Nanobody edits against a fibrillin domain protein

The target is a plastid lipid-associated protein/fibrillin conserved domain-containing protein from Prochlorococcus marinus: MIKLSEFESAVDIPNQFERLMGVWELRWSSSKSPVLNYSPLLNNFQILDLDKSRALNFLSPKGFLGKLLSTNILAKLDIIDQKRINVTFEKAGIIGPQVFGKNMVFLSEIKTAQTGWLDTTVLTDKLRVCRGYKGTTFALLKREDLLIADFFNPINN

The starting nanobody and first baseline, numbered sequentially like the target: QVQLVESGGGLVQPGGSLRLSCAASGFTGNLRNMGWYRQAPGKQRELVARFFSNGATLYADSVKGRFTISGDNAKNTVYLQMNSLKPEDTAVYYCNAVFDGPSINDDVDEYWGQGTQVTVSS

Modelled complex:
């Protein structure tokens, strides 16, 4: 019988940094909330940019509308141990279309700074399973066709 | 003005060692992490190692076990001890530091050093 603890003991984020870093598409969660679970009409991504201590929760419609606007939650990442990263939510808002070569950015600080965490229970080159501090389990697939910079550049323009 | 002062590069034979340092000054924000990227001719710049303000470290697979990053938070300085150097480690090594962003529209504030050449050849 394979126990969850045996999968978690194989996870070693400090030594698996390149595997963890990237764009992760949410494919399933234990949440009943539509925005925290898979939908065929939405792009729902977790972007982990660990070398800059930052992350982005990204949600947009698929297709043309998704090219015009997205909702974004920016967070600071801290590596805690072999499986845990702390996630401190800093800003949230909407990134809109470009005007004069710059995206319209409407971000607000999250006034009650909340630090959550994600415990990684499975990490392969393509699959990530993690458990959040509120008990939700997330299953994500890596999008090697998507670049981290494409999600952050519109915010920092 | 933020400045990153790099030192410690040079020419070394395979199997040799070098120690790089990078000191950050002139900043007012909180440091998130510092570390090194490298770029060889004709190749993309790649991550080497990062030292986080909480003491955590990260390494690229290509340098694990051979390179060690450490930091002195009191001096805002990081050190890269490079052991068992190979010809494929030949590159310009760039110090990079990441701070909290200064405004609502900036997620991080990032700075680069000028680079230091490391050459490993027999």
């Amino acid at each position: 019988m394979i126990k969850l603890s045996e999968f978690e003991s194989a996870v070693d984020i400090p030594n698996q940094f390149e595997r963890l870093m990237g764009v992760w598409e949410l494919r399933w969660s234990s949440s009943k909330s539509p925005v925290l679970n898979y939908s065929p009409l939405l792009n729902n991504f977790q972007i982990l940019d660990l070398d800059k201590s930052r992350a982005l929760n990204f949600l947009s419609p698929k297709g043309f509308l998704g090219k015009l606007l997205s909702t974004n939650i920016l967070a600071k990442l801290d590596i805690i141990d072999q499986k845990r990263i702390n996630v401190t939510f800093e800003k949230a808002g909407i990134i809109g279309p470009q005007v004069f070569g710059k995206n319209m950015v409407f971000l607000s600080e999250i006034k009650t700074a909340q630090t959550g965490w994600l415990d990684t229970t499975v990490l392969t080159d393509k699959l990530r399973v993690c458990r959040g501090y509120k008990g939700t389990t997330f299953a994500l697939l890596k999008r090697e066709d998507l670049l981290i910079a494409d999600f952050f550049n519109p915010i920092n323009n | 003005q933020v400045q990153l002062v790099e030192s410690g590069g040079g020419l070394v034979q395979p199997g040799g060692s070098l120690r790089l340092s990078c000191a950050a000054s002139g900043f007012t924000g909180n440091l998130r992490n510092m570390g090194w990227y490298r770029q060889a001719p004709g190749k993309q710049r790649e991550l080497v190692a990062r030292f986080f303000s909480n003491g955590a470290t990260l390494y690229a697979d290509s340098v694990k076990g051979r390179f060690t990053i450490s930091g002195d938070n009191a001096k805002n300085t990081v050190y890269l001890q490079m052991n068992s150097l190979k010809p494929e480690d030949t590159a310009v090594y760039y110090c990079n530091a990441v701070f909290d962003g200064p405004s609502i529209n900036d997620d991080v504030d990032e700075y680069w050093g000028q680079g230091t050449q490391v050459t490993v050849s027999s």

All structures and outcomes here are computed, with binding effects predicted from modelled interfaces rather than measured.

What do the binder edits F52L, N54S and V108F do? F52 rests against target I79, N54 hydrogen-bonds to that residue's backbone, and V108 touches target R54. The variant scores below the baseline. The new residues keep those contacts, with S54 also reaching target D78 and F108 target K52, so the contacts don't explain the drop.

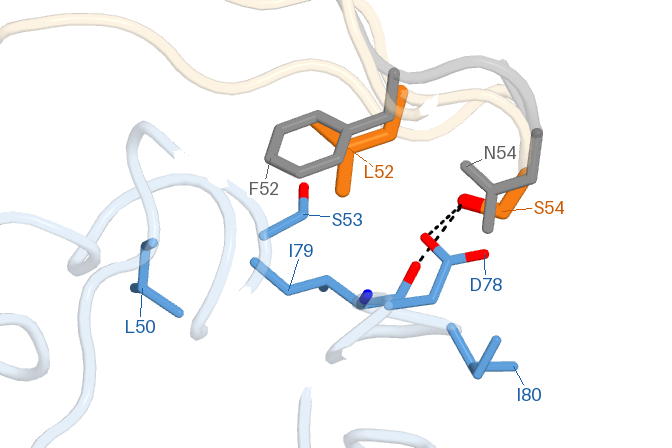
N54S and F52L near target D78 and I79, with old side chains gray, new ones orange and target residues blue. Each close-up shows one of several predicted models, with close polar atoms joined by dashes; the text counts only contacts that most of the models share.

How do R50H and I104L fare? R50 hydrogen-bonds to the backbone of target D51, while I104 lies along target K91 and L107 to E109. The pair is predicted to weaken binding greatly, leaving no reliable placement. Histidine's shorter reach or leucine's different branching could be responsible.

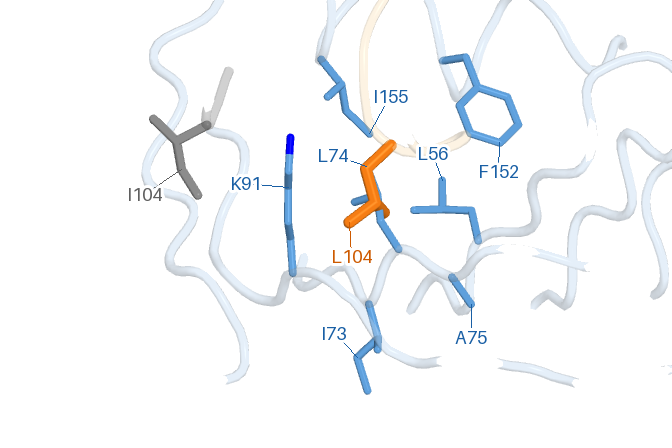
I104L overlaid on the baseline pose, near target L74 and K91.

What about N33R with V98W? N33 hydrogen-bonds to target D51 and S53, and V98 touches target K52. This variant scores far below the baseline, and its position is uncertain. Both replacements are much larger and may crowd the same target loop.

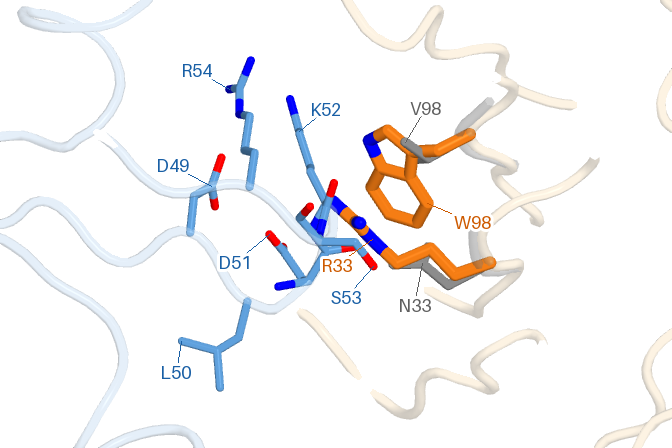
N33R and V98W overlaid on the baseline pose, beside target D51 to S53.

What follows from R50Y, N54M and L58A? R50 and N54 bond to the target backbone, and L58 covers target P14, F17 and I79. Predicted binding weakens sharply, with no dependable pose. Losing a positive charge, a polar amide and nonpolar bulk together leaves several plausible causes.

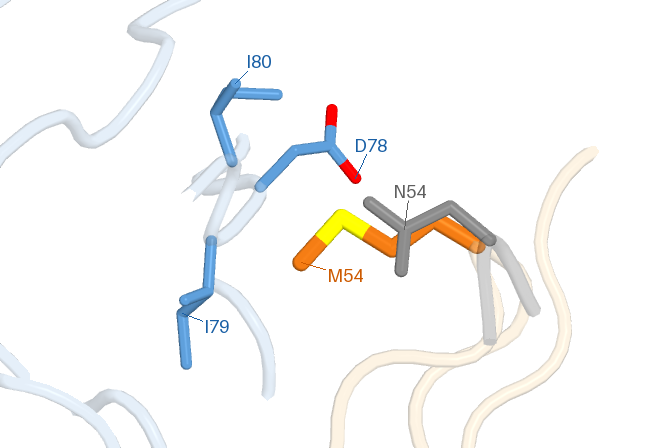
N54M overlaid on the baseline pose, near target D78, I79 and I80.

How do R32G, L58W and Y59G compare? R32 forms a salt bridge with target E90, bonds to the target S53 backbone and touches target K76. L58 covers target P14 and F17, which Y59 only grazes. The variant falls far below the baseline and cannot be placed reliably. Glycine cannot replace arginine's contacts, and tryptophan may be too bulky.

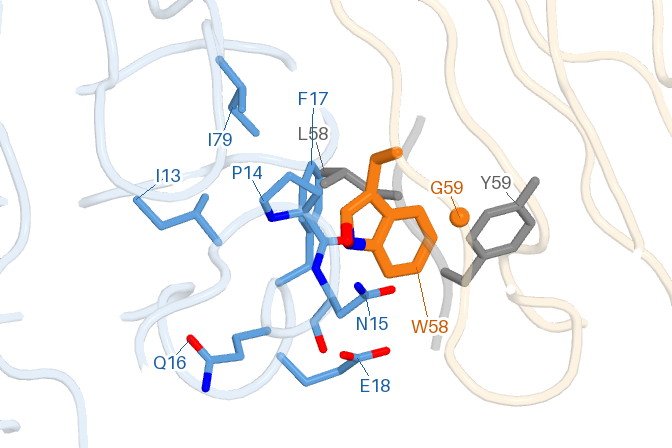
L58W and Y59G near target P14, F17 and I79.

What happens with N33F, F52Q and A56N? N33 bonds to target D51 and S53, while F52 and A56 touch target I79. The edits are predicted to weaken binding. F33 lies against target D51 to S53 without hydrogen bonds, Q52 bonds to the I79 backbone, and N56 hardly makes contact. Binder R50 and S53 gain bonds while N54 and S103 lose theirs, suggesting a less favorable shift in fit.

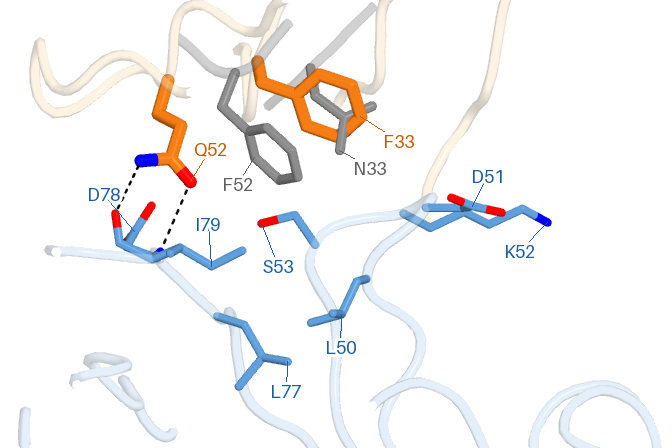
N33F and F52Q near target D51, S53 and I79.

Where do R32L and L58M lead? R32 pairs with target E90, and L58 sits on target P14, F17 and I79. The result scores far below the baseline, without a trustworthy pose. Methionine stays nonpolar, so the lost arginine is the likelier cause, though it is not tested alone.

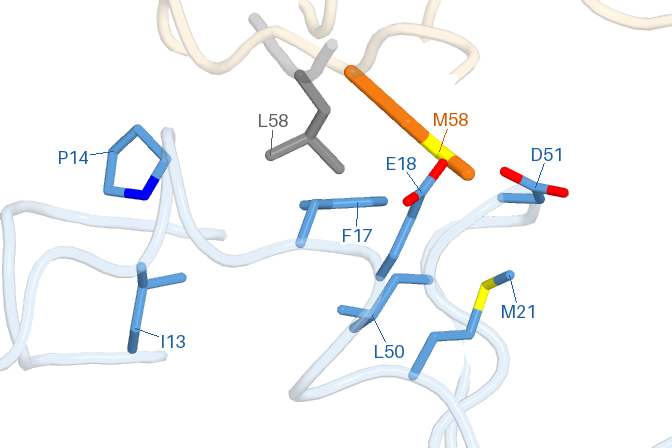
L58M near target P14 and F17.

What comes of R32P, F52Y and V108T? The original residues contact target E90, I79 and R54, respectively. Binding is predicted to weaken greatly, and the arrangement is unresolved. Proline removes the charge and may distort CDR1, which could mask any effect of the other edits.

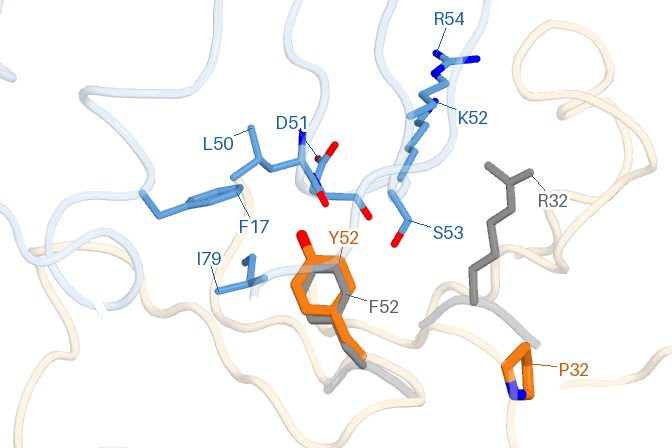
R32P and F52Y overlaid on the baseline pose, near target S53 and I79.

How does Y59W with E110S perform? Y59 skims target P14 and F17, and E110 forms a salt bridge with target K52. The pair scores far below the baseline, with no settled pose. Serine cannot supply that charge pairing, though the larger ring at 59 may also interfere.

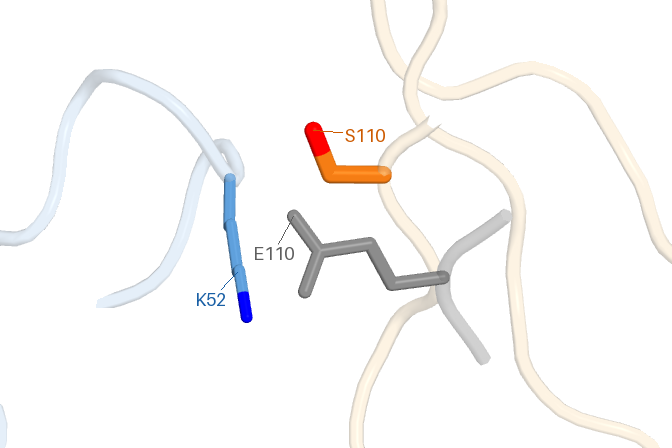
E110S beside target K52.

What do P102G and D107V do? P102 has no steady contact. D107 forms a salt bridge with target R54 and touches target L74 and N156. The variant scores above the baseline and replaces it. V107 keeps touching R54 and L74 and adds target F152 and I155, while binder N105 meets target V105. This largely nonpolar patch probably suits valine better than a charge, although G102, still without steady contact, may help by loosening CDR3.

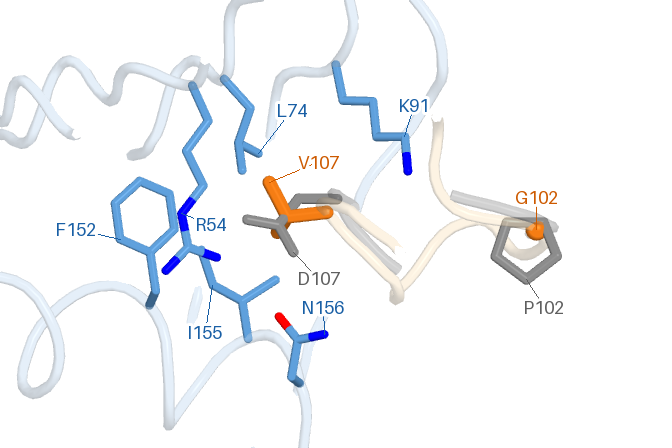
D107V and P102G, with target R54, L74, F152 and I155.

What about R32K and S103I? R32 engages target S53, K76 and E90, and the S103 backbone bonds to target K91. Predicted binding weakens markedly, and no pose is dependable. Lysine keeps the charge but lacks arginine's broad hydrogen-bonding tip; alternatively, isoleucine may disturb CDR3.

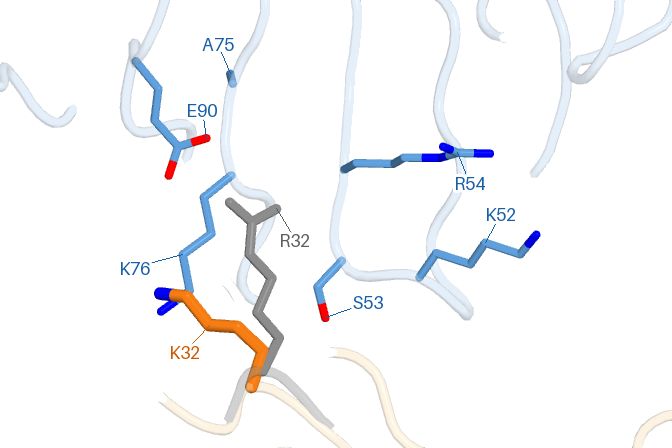
R32K overlaid on the baseline pose, near target S53, K76 and E90.

How do V98I, N105S and V107L fare? V98 touches target K52, N105 touches target V105, and V107 sits among target R54, L74, F152 and I155. The variant scores far below the baseline. I98 retains K52, but S105 makes only glancing contact and L107 keeps just L74. The loop seems to seat less well, perhaps because leucine is longer than valine.

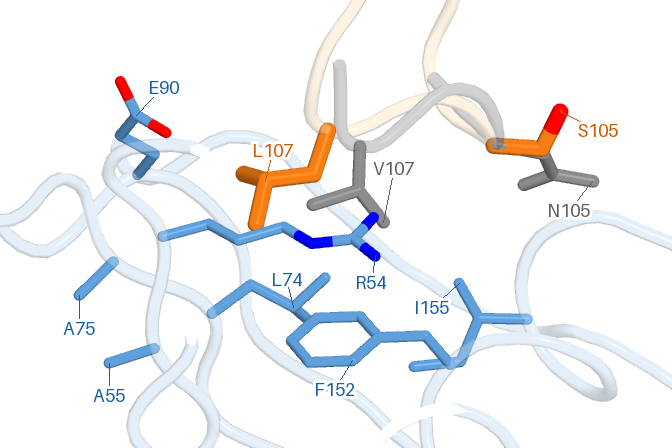
V107L and N105S, with target L74, F152 and I155.

What happens with F52Y, A56I and L58I? F52 rests on target I79, A56 now only brushes it, and L58 touches it along with target P14 and F17. The edits are predicted to strengthen binding and are carried forward. Y52 adds a hydrogen bond to the target L50 backbone, I56 presses against I79, and I58 keeps P14 and F17. Binder R50 also gains a salt bridge with target D51. CDR2 probably fits more snugly, though no edit can be credited alone. F52Y's earlier poor showing may therefore reflect its companions.

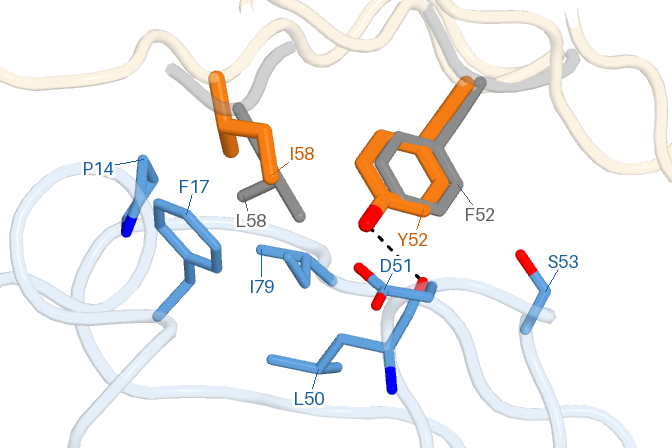
F52Y and L58I near target P14, F17, L50 and I79.

Where do I58L, V98T and V107F lead? I58 covers target P14 and F17, V98 touches target K52, and V107 occupies the patch around target L74. The variant scores far below the baseline. L58 regains target I79 and T98 keeps K52. F107 spreads to target A75, E90 and K91 but loses I155, and binder D106 loses its backbone bond to K91. The ring may displace CDR3 despite touching more.

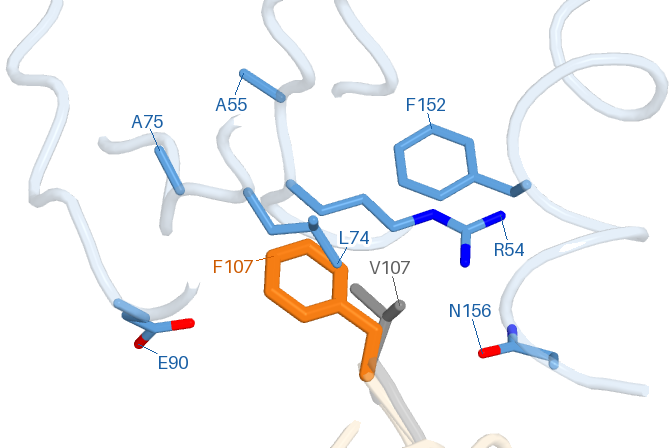
V107F near target R54, L74, E90 and F152.

What do N33D, R50K and V98D do? N33 and R50 both bond to target D51, and V98 lies against target K52. They are predicted to weaken binding greatly, with no credible pose. New negative charges near D51 may repel it, and lysine may not reproduce arginine's bonding.

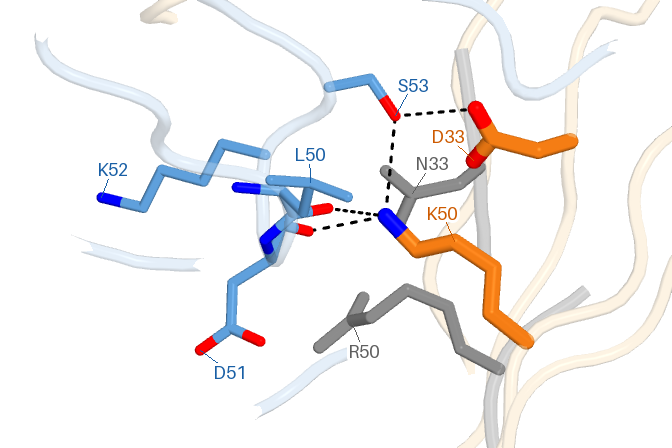
R50K and N33D beside target L50 to S53.

The best design overall carries F52Y, A56I, L58I, P102G and D107V. It scores far above the start and has a confidently predicted interface: QVQLVESGGGLVQPGGSLRLSCAASGFTGNLRNMGWYRQAPGKQRELVARFYSNGITIYADSVKGRFTISGDNAKNTVYLQMNSLKPEDTAVYYCNAVFDGGSINDVVDEYWGQGTQVTVSS

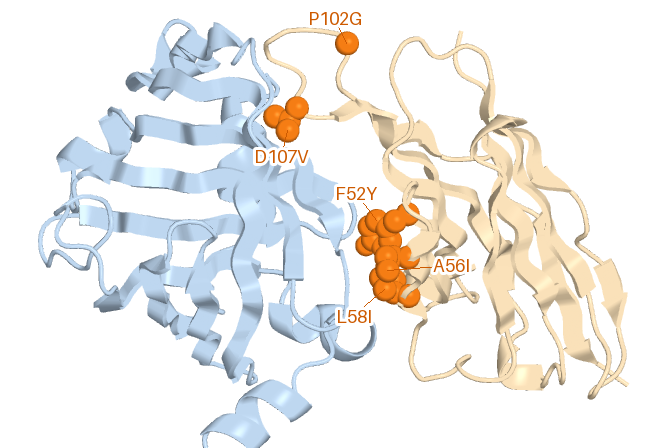
The final complex, with the target pale blue, the binder pale orange and changed side chains as orange spheres.

The predictions favor a polar grip around target D51 to S53 and E90, flanked by well-fitted nonpolar contacts. On the binder, that means arginines at 32 and 50, asparagine at 33 and glutamate at 110, with CDR3 backbone bonds to target K91. They also favor tyrosine at 52, isoleucines at 56 and 58 over target I79, P14 and F17, and compact valine at 107 against target L74, F152 and I155.

They disfavor replacing either arginine, even with lysine, enlarging residue 107, or changing V98. Every variant combines edits, however, so these preferences for individual positions remain inferences.